# Antibody replacements at a helix and loop site on a thiosulfate sulfurtransferase

An arginine sits on a helix of this target, a thiosulfate sulfurtransferase from a Verrucomicrobiales bacterium, with a glutamate as its next neighbor. An antibody Fv was modeled against this charged pair and the surrounding surface.

Target sequence: MRYWAIVIVAIFGVIGCEKKQGNNSSVEVVPAAETEAVMVEPRELAHLLKEKPELVVIDIRTPAEFAGGHIKGAVNIDFQREGFAEAIATLNAGVPTVFHCRSGGRSGQAQSLFESLPFTELYHFAAGSNGWSAAGYPINQ

Starting Fv: VH: QVQLQQSGPELVKPGASVKMSCKASGYTSTNNYMGWVKQRTGQGLEWIGEILPLLGFKYYNEKFKDKATLTADKSSNTAYMQLSSLTSEDSAVYFCARSKSRTDYSFAYWGQGTTVTVSS VL: DIELTQSPASLSASVGETVTITCRASGNINGQLAWYQQKQGKSPQLLVYKASNLADGVPSRFSGSGSGTQYSLKINSLQPEDFGSYYCQHEFREDPITFGGGTKLEIK

In silico complex, binder last:
Amino acid sequence: MRYWAIVIVAIFGVIGCEKKQGNNSSVEVVPAAETEAVMVEPRELAHLLKEKPELVVIDIRTPAEFAGGHIKGAVNIDFQREGFAEAIATLNAGVPTVFHCRSGGRSGQAQSLFESLPFTELYHFAAGSNGWSAAGYPINQ
Amino acid sequence: QVQLQQSGPELVKPGASVKMSCKASGYTSTNNYMGWVKQRTGQGLEWIGEILPLLGFKYYNEKFKDKATLTADKSSNTAYMQLSSLTSEDSAVYFCARSKSRTDYSFAYWGQGTTVTVSS
Amino acid sequence: DIELTQSPASLSASVGETVTITCRASGNINGQLAWYQQKQGKSPQLLVYKASNLADGVPSRFSGSGSGTQYSLKINSLQPEDFGSYYCQHEFREDPITFGGGTKLEIK
């Protein structure tokens, strides 16, 4: 039933580019992956938004960043707030879901959490709101 | 080392359908679009459309949306194009072509072409 | 849709000459333009991508330039193997990819 579990060393406090786990000699117990996220570029995200009106966009930037402009219909869940993991755990995993931040740093750190849940379709938009704007796609607000 | 190998020539009657293939080898990623291009004898190049096998996403030139159907098989690294309701206007060489990455839109790799001849 | 107007449609030149082929886009394509060479009976071969970058193995006598809506392919000191057809091509975000009408370069 399962594709194999990924042992992921969670590294907080590192800001910047998306970081995939290297299998380092960590002793920390990492949750088994339920779903692997498929990485999408801005063009593919635009395609998903058009073809899947039920797609849920999770924007994990700060509320201030979100208010400054976001993908139409996105739901803001701040990666840095208390209860972030619990908030993500309450999402409806039965709907197609894409998560992103500004440029992939925070969303890369959050990827293992999303992948630990039984999403039927899970996408990581690593280029983030920066990549979306740079590609010329519309933002709300 | 990247090679695109297309299926052989097709001689078909008007009204028939034909399905051709393009198998990629020499690198491993199906995370990249496969494009299809038509060329009638002595004519220029026309983009038909492209498919991203990873996600099954398809993009068509409006001119061909009712003529061509693009599919792909990720496990065999093979893309397919079916042409339906063939007429003499569909007699052409059909190329598959692929860029080096999803962020490059230029076709660095080309198949050898599949010749379709529609005759009564 | 972005249309590409390629000129001239045909061109005769001698070995050793320098020629320039132009491609005009109906809208700004932000340097997202490629050039191809096609010899009769063969597949196209990429010469230039992103307006000015030479593809692997392409001789330095080829060069691309341009921005916005105006682009050029220059061939310095023509060689016998340079005769054939040349096409420009764009991909600009959700627009259909289109090719220019082609330029046939013939020996004088």

All structures and binding outcomes here were computed, not measured. Antibody residues are marked HC (heavy chain) or LC (light chain) and numbered sequentially along each chain; unmarked residues belong to the target. Each design was built on the incumbent, the best so far, and compared with it.

At the start, HC Tyr33 and HC Arg102 made polar contacts with Glu44, while HC Glu50 paired with Arg43. Nonpolar CDR-H2 side chains lay along the helix and the preceding loop, and CDR-L3 reached Tyr137.

## HC F57Y

This CDR-H2 replacement was predicted to be strongly deleterious. HC Phe57 had rested against Glu44, His47 and Leu48, but tyrosine yielded no reliable pose. The added hydroxyl may have been hard to accommodate in a partly nonpolar patch.

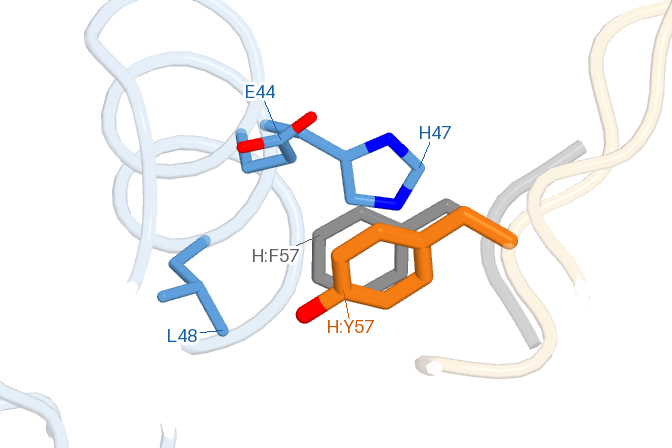
HC F57Y beside Glu44, His47 and Leu48, with the old side chain gray, the new one orange and target residues blue. Each close-up shows one of several predicted models, with close polar atoms joined by dashes; only those that persist from model to model count as bonds in the text.

## LC E94L

Leucine at this CDR-L3 position was predicted to be neutral and was not kept. Both side chains lay against Tyr137, suggesting that the glutamate's charge contributed little in this pose.

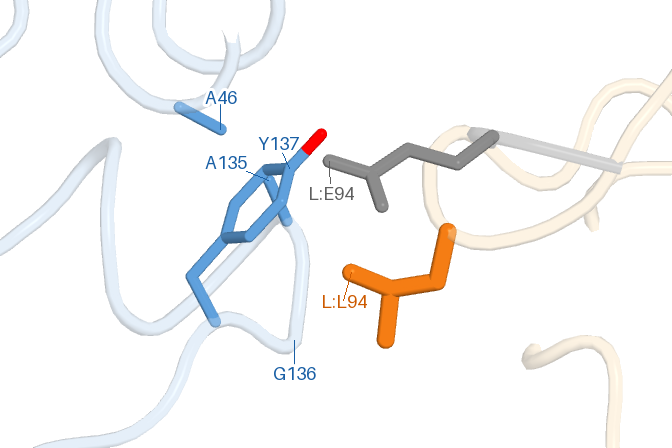
LC E94L with Ala46, Ala135, Gly136 and Tyr137.

## HC Y33R

The design with arginine in CDR-H1 scored below the incumbent. HC Tyr33 had hydrogen-bonded to Glu44, whereas its replacement put a positive charge near Arg43. Repulsion probably contributed, and several other HC contacts disappeared, although LC Arg93 gained contacts with Gly136 and Tyr137.

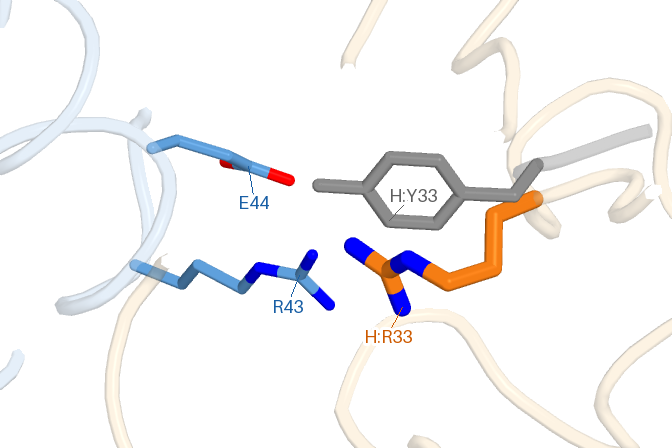
HC Y33R near Arg43 and Glu44.

## HC F57T + HC Y59D

Together, these CDR-H2 replacements scored far below the incumbent, with no dependable pose. They removed two rings that had covered the helix from Arg43 to Leu48, plus the hydrogen bond from HC Tyr59 to His47. Small polar side chains presumably could not supply that surface, though neither replacement could be blamed alone.

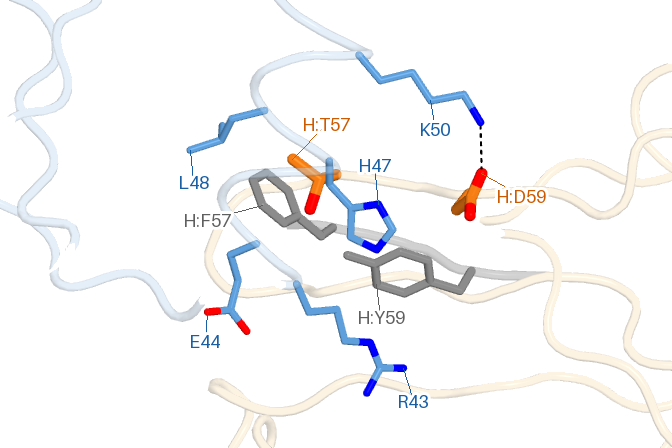
HC F57T + HC Y59D with Arg43, Glu44, His47, Leu48 and Lys50.

## HC T103F + LC E94D

This pair was predicted to be deleterious. In CDR-H3, HC Phe103 kept the threonine's contact with Glu41 and added Met39, but LC Asp94 left Tyr137 and only grazed Ala135. HC Leu52 and HC Leu55 also lost Glu44, and HC Tyr59 lost its hydrogen bond. The two replacements' effects could not be separated.

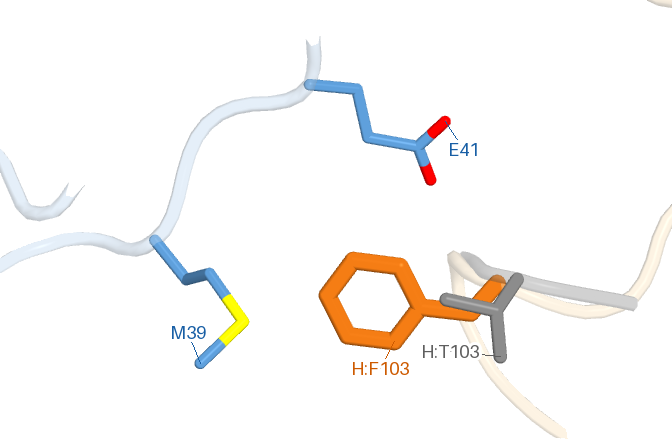
HC T103F near Met39 and Glu41, with the old binder laid onto the new pose.

## HC L52I

Isoleucine here in CDR-H2 was predicted to be strongly beneficial, and this design became the incumbent. Oddly, it only brushed Glu44, which the leucine had packed against.

The benefit may have been indirect, with branching nearer the backbone repositioning the neighbors. HC Tyr33 gained packing against Glu44, HC Leu55 reached Val40, and HC Arg102 shifted its packing from Glu44 to Glu41. The hydrogen bond between HC Tyr59 and His47 was lost, so it was evidently dispensable.

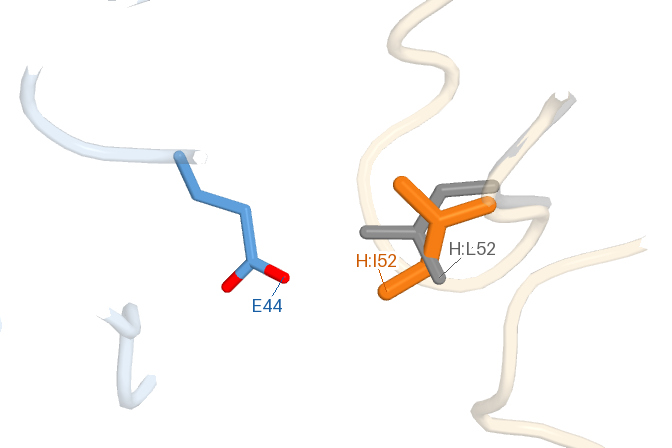
HC L52I beside Glu44.

## LC D95Y

This CDR-L3 design scored far below the incumbent. LC Asp95 had formed a salt bridge with Arg43; tyrosine instead hydrogen-bonded to it and leaned on His47. The antibody shifted, drawing HC Phe57 from Glu44 toward Glu51 and pulling HC Leu55 off Val38 and Val40. The bulky ring may have cost more by displacing the interface than it gained locally.

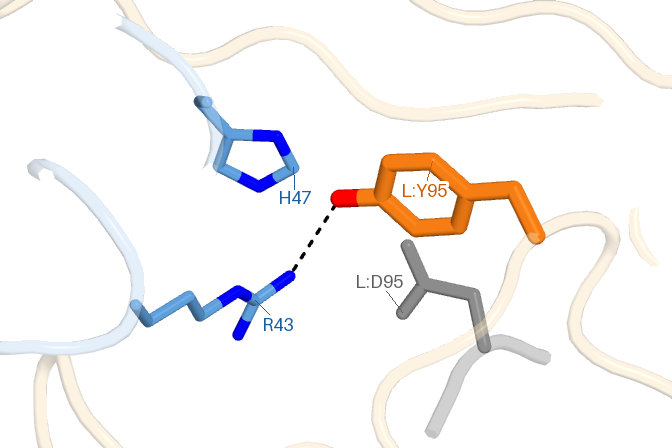
LC D95Y with Arg43 and His47.

## LC R93Y

A strongly deleterious effect was predicted for this CDR-L3 replacement. LC Arg93 had hydrogen-bonded to the backbone of Ala135 and Gly136, a good use of its flexible, donor-rich side chain. Tyrosine gave up those bonds for packing against Ala46, Trp132, Tyr137 and Pro138 and a backbone hydrogen bond to Tyr137. That apparently did not compensate, and HC Tyr33 and HC Leu55 lost contacts too.

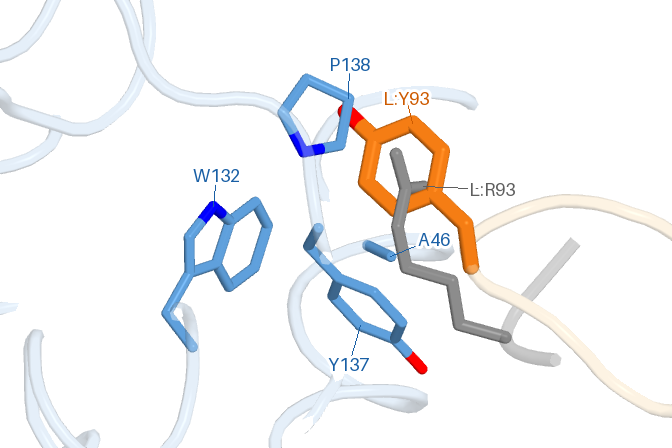
LC R93Y among Ala46, Trp132, Tyr137 and Pro138, with the old binder laid onto the new pose.

## HC L54V + HC F57H

These CDR-H2 replacements scored far below the incumbent. HC Val54 reached Glu44, where the leucine had lacked a stable contact, but HC His57 abandoned the phenylalanine's patch for Lys52. The pose moved, and HC Tyr59 and LC Asp95 lost Arg43. The result was consistent with a preference for a nonpolar ring at HC position 57, without isolating it.

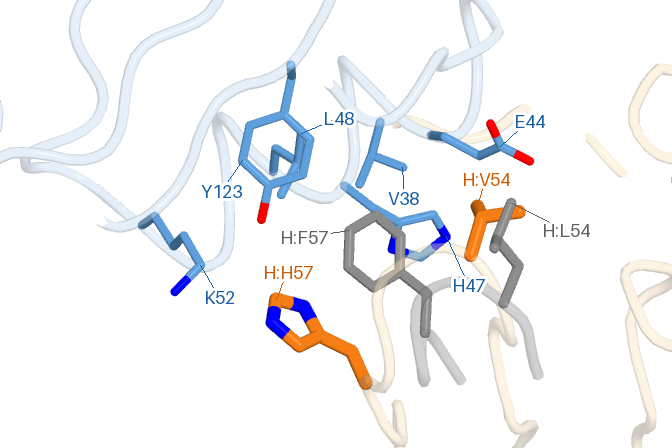
HC L54V + HC F57H with Val38, Glu44, His47, Leu48, Lys52 and Tyr123.

## HC R102E

Reversing this CDR-H3 charge was predicted to be strongly deleterious, and no credible pose emerged. HC Arg102 had formed a salt bridge with Glu44, packed against Glu41 and hydrogen-bonded to the Met39 backbone. Glutamate would lose both polar interactions and probably repel the two acids.

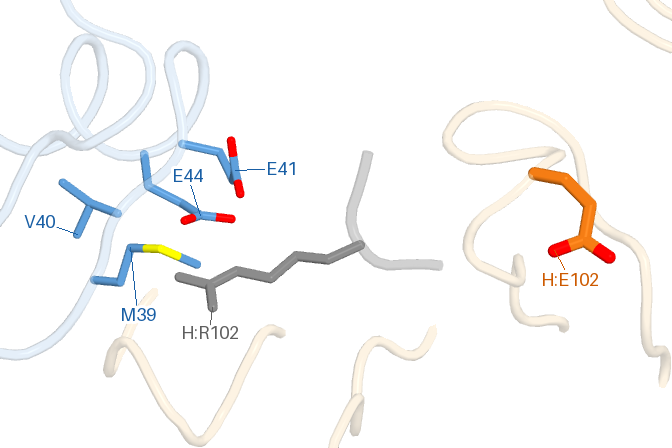
HC R102E near Met39, Val40, Glu41 and Glu44, with the variant laid onto the earlier design's pose.

## HC Y33F + LC D95E

Although chemically conservative, this pair scored far below the incumbent and produced no trustworthy pose. Phenylalanine lacked the hydroxyl that had bonded to Glu44, while glutamate lengthened the acid that had paired with Arg43. Either could have upset the polar geometry.

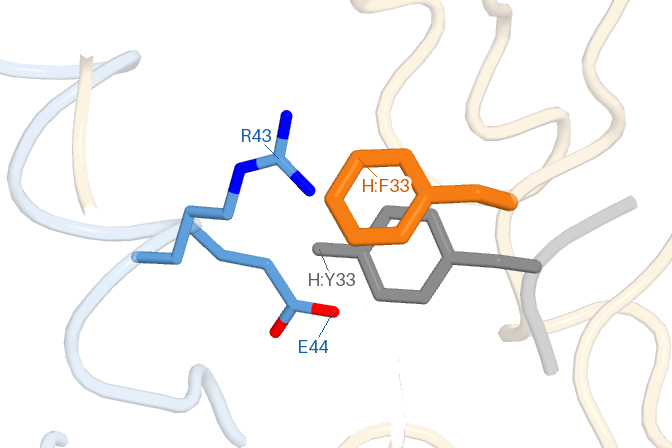
HC Y33F beside Arg43 and Glu44.

## HC F57N

Asparagine was predicted to be strongly deleterious, again without a reliable pose. A small amide probably could not replace the ring's packing against Glu44, His47 and Leu48. Since tyrosine had also fared badly, both size and nonpolar character seemed to matter.

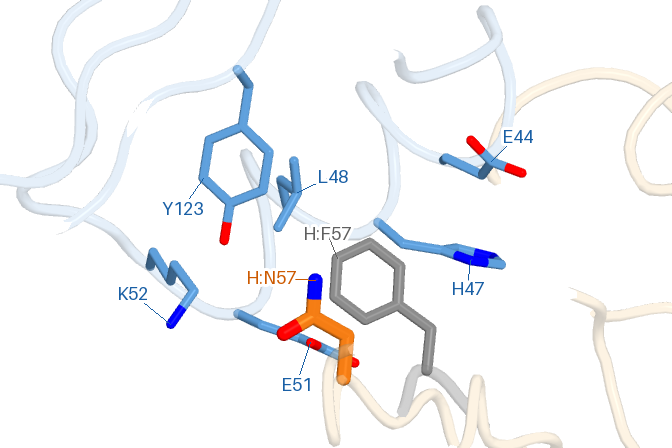
HC F57N with Glu44, His47, Leu48, Glu51, Lys52 and Tyr123.

## HC L55Q + HC Y59H

This more polar CDR-H2 scored far below the incumbent. HC Gln55 kept Val38 but lost Val40 and Glu44, and HC His59 kept His47 but lost Arg43. HC Phe57 also came away from His47. Reduced packing was a plausible cause, with each replacement's share unknown.

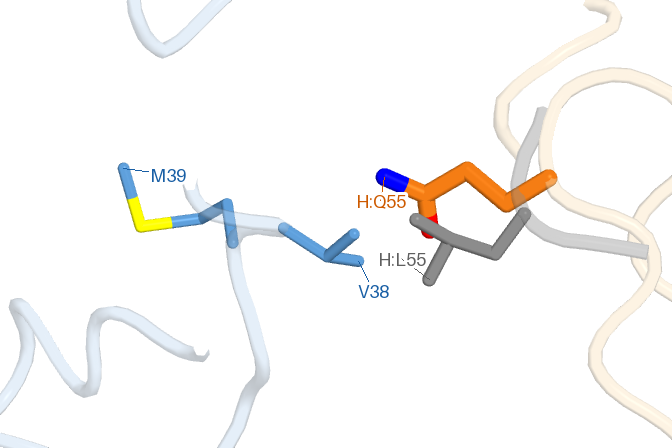
HC L55Q near Val38 and Met39, with the old binder laid onto the new pose.

## HC Y105L + LC E94D

This combination was predicted to be beneficial and became the incumbent. In CDR-H3, HC Leu105 packed against Arg43 as the tyrosine had. LC Glu94 had lacked a persistent contact in the previous incumbent, but LC Asp94 formed a salt bridge with Lys50, packed against Tyr137 and made a backbone hydrogen bond to it. LC Arg93 gained a backbone hydrogen bond to Arg43, while LC Asp95 lost its salt bridge there.

Neither replacement earned sole credit. LC E94D had also appeared in a deleterious pair, so its new contacts seemed to depend on context.

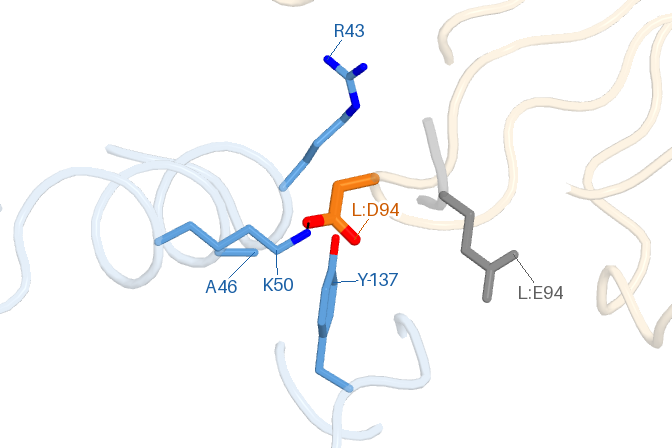
LC E94D with Arg43, Ala46, Lys50 and Tyr137, with the old binder laid onto the new pose.

## HC L105W

Tryptophan scored far below the incumbent's leucine. It still packed against Arg43, and LC Glu91 gained a salt bridge to that residue as LC Arg93 lost its backbone bond. These contacts did not explain so large a drop, though crowding by the indole was possible.

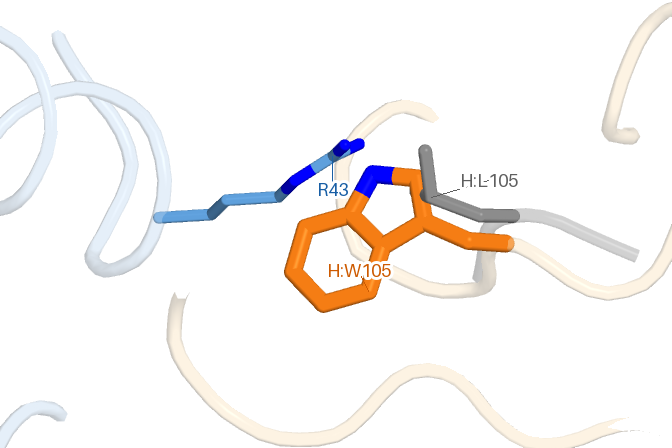
HC L105W beside Arg43.

## LC I97H

This CDR-L3 replacement scored above the incumbent and was kept. The isoleucine had made no lasting target contact, and histidine only skimmed Arg43, so the effect was probably indirect. HC Tyr33 regained packing against Arg43, LC Asn30 hydrogen-bonded to the Ala134 backbone, and LC Phe92 met Gly136. LC Arg93 gave up contacts with Arg43 and Ala135.

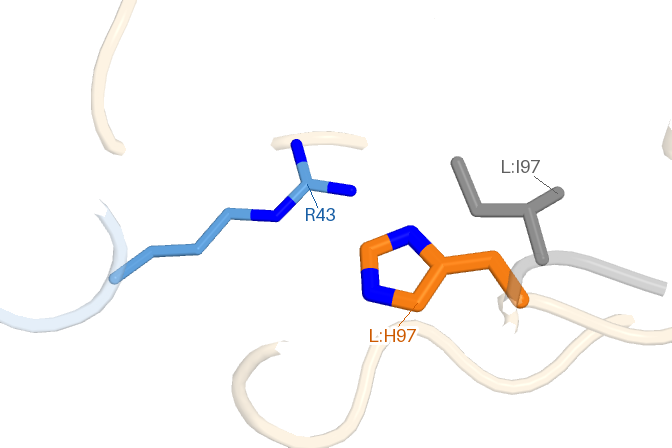
LC I97H near Arg43.

## The resulting Fv and the target's preferences

The best design carried HC L52I + HC Y105L + LC E94D + LC I97H. It scored far above the starting Fv, with a confidently predicted interface.

Final Fv: VH: QVQLQQSGPELVKPGASVKMSCKASGYTSTNNYMGWVKQRTGQGLEWIGEIIPLLGFKYYNEKFKDKATLTADKSSNTAYMQLSSLTSEDSAVYFCARSKSRTDLSFAYWGQGTTVTVSS VL: DIELTQSPASLSASVGETVTITCRASGNINGQLAWYQQKQGKSPQLLVYKASNLADGVPSRFSGSGSGTQYSLKINSLQPEDFGSYYCQHEFRDDPHTFGGGTKLEIK

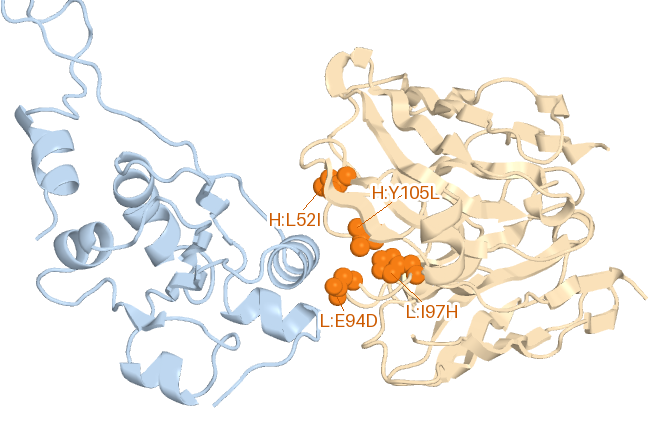
The whole final complex, with the target pale blue, the binder pale orange and side chains differing from the start as orange spheres.

The predictions favored complementary partners for the target's charged pair. Glu44 took a positive charge from HC Arg102 and a hydroxyl from HC Tyr33, while Arg43 took an acid from HC Glu50 (never varied) and packing from HC Tyr33, HC Tyr59 and HC Leu105. Along the helix, the models preferred phenylalanine at HC position 57, flanked by HC Leu55 and HC Tyr59.

At the Ala134 to Tyr137 segment, they favored hydrogen-bonding partners, notably LC Arg93, with LC Asp94 also reaching Lys50. HC Ile52 and LC His97 appeared to help from the margins, despite little direct contact.

The predictions argued against polar replacements at HC position 57, arginine at HC 33, an acid at HC 102, tryptophan at HC 105 and tyrosine at LC 93 or 95. New local contacts did not rescue designs that disturbed the existing ones.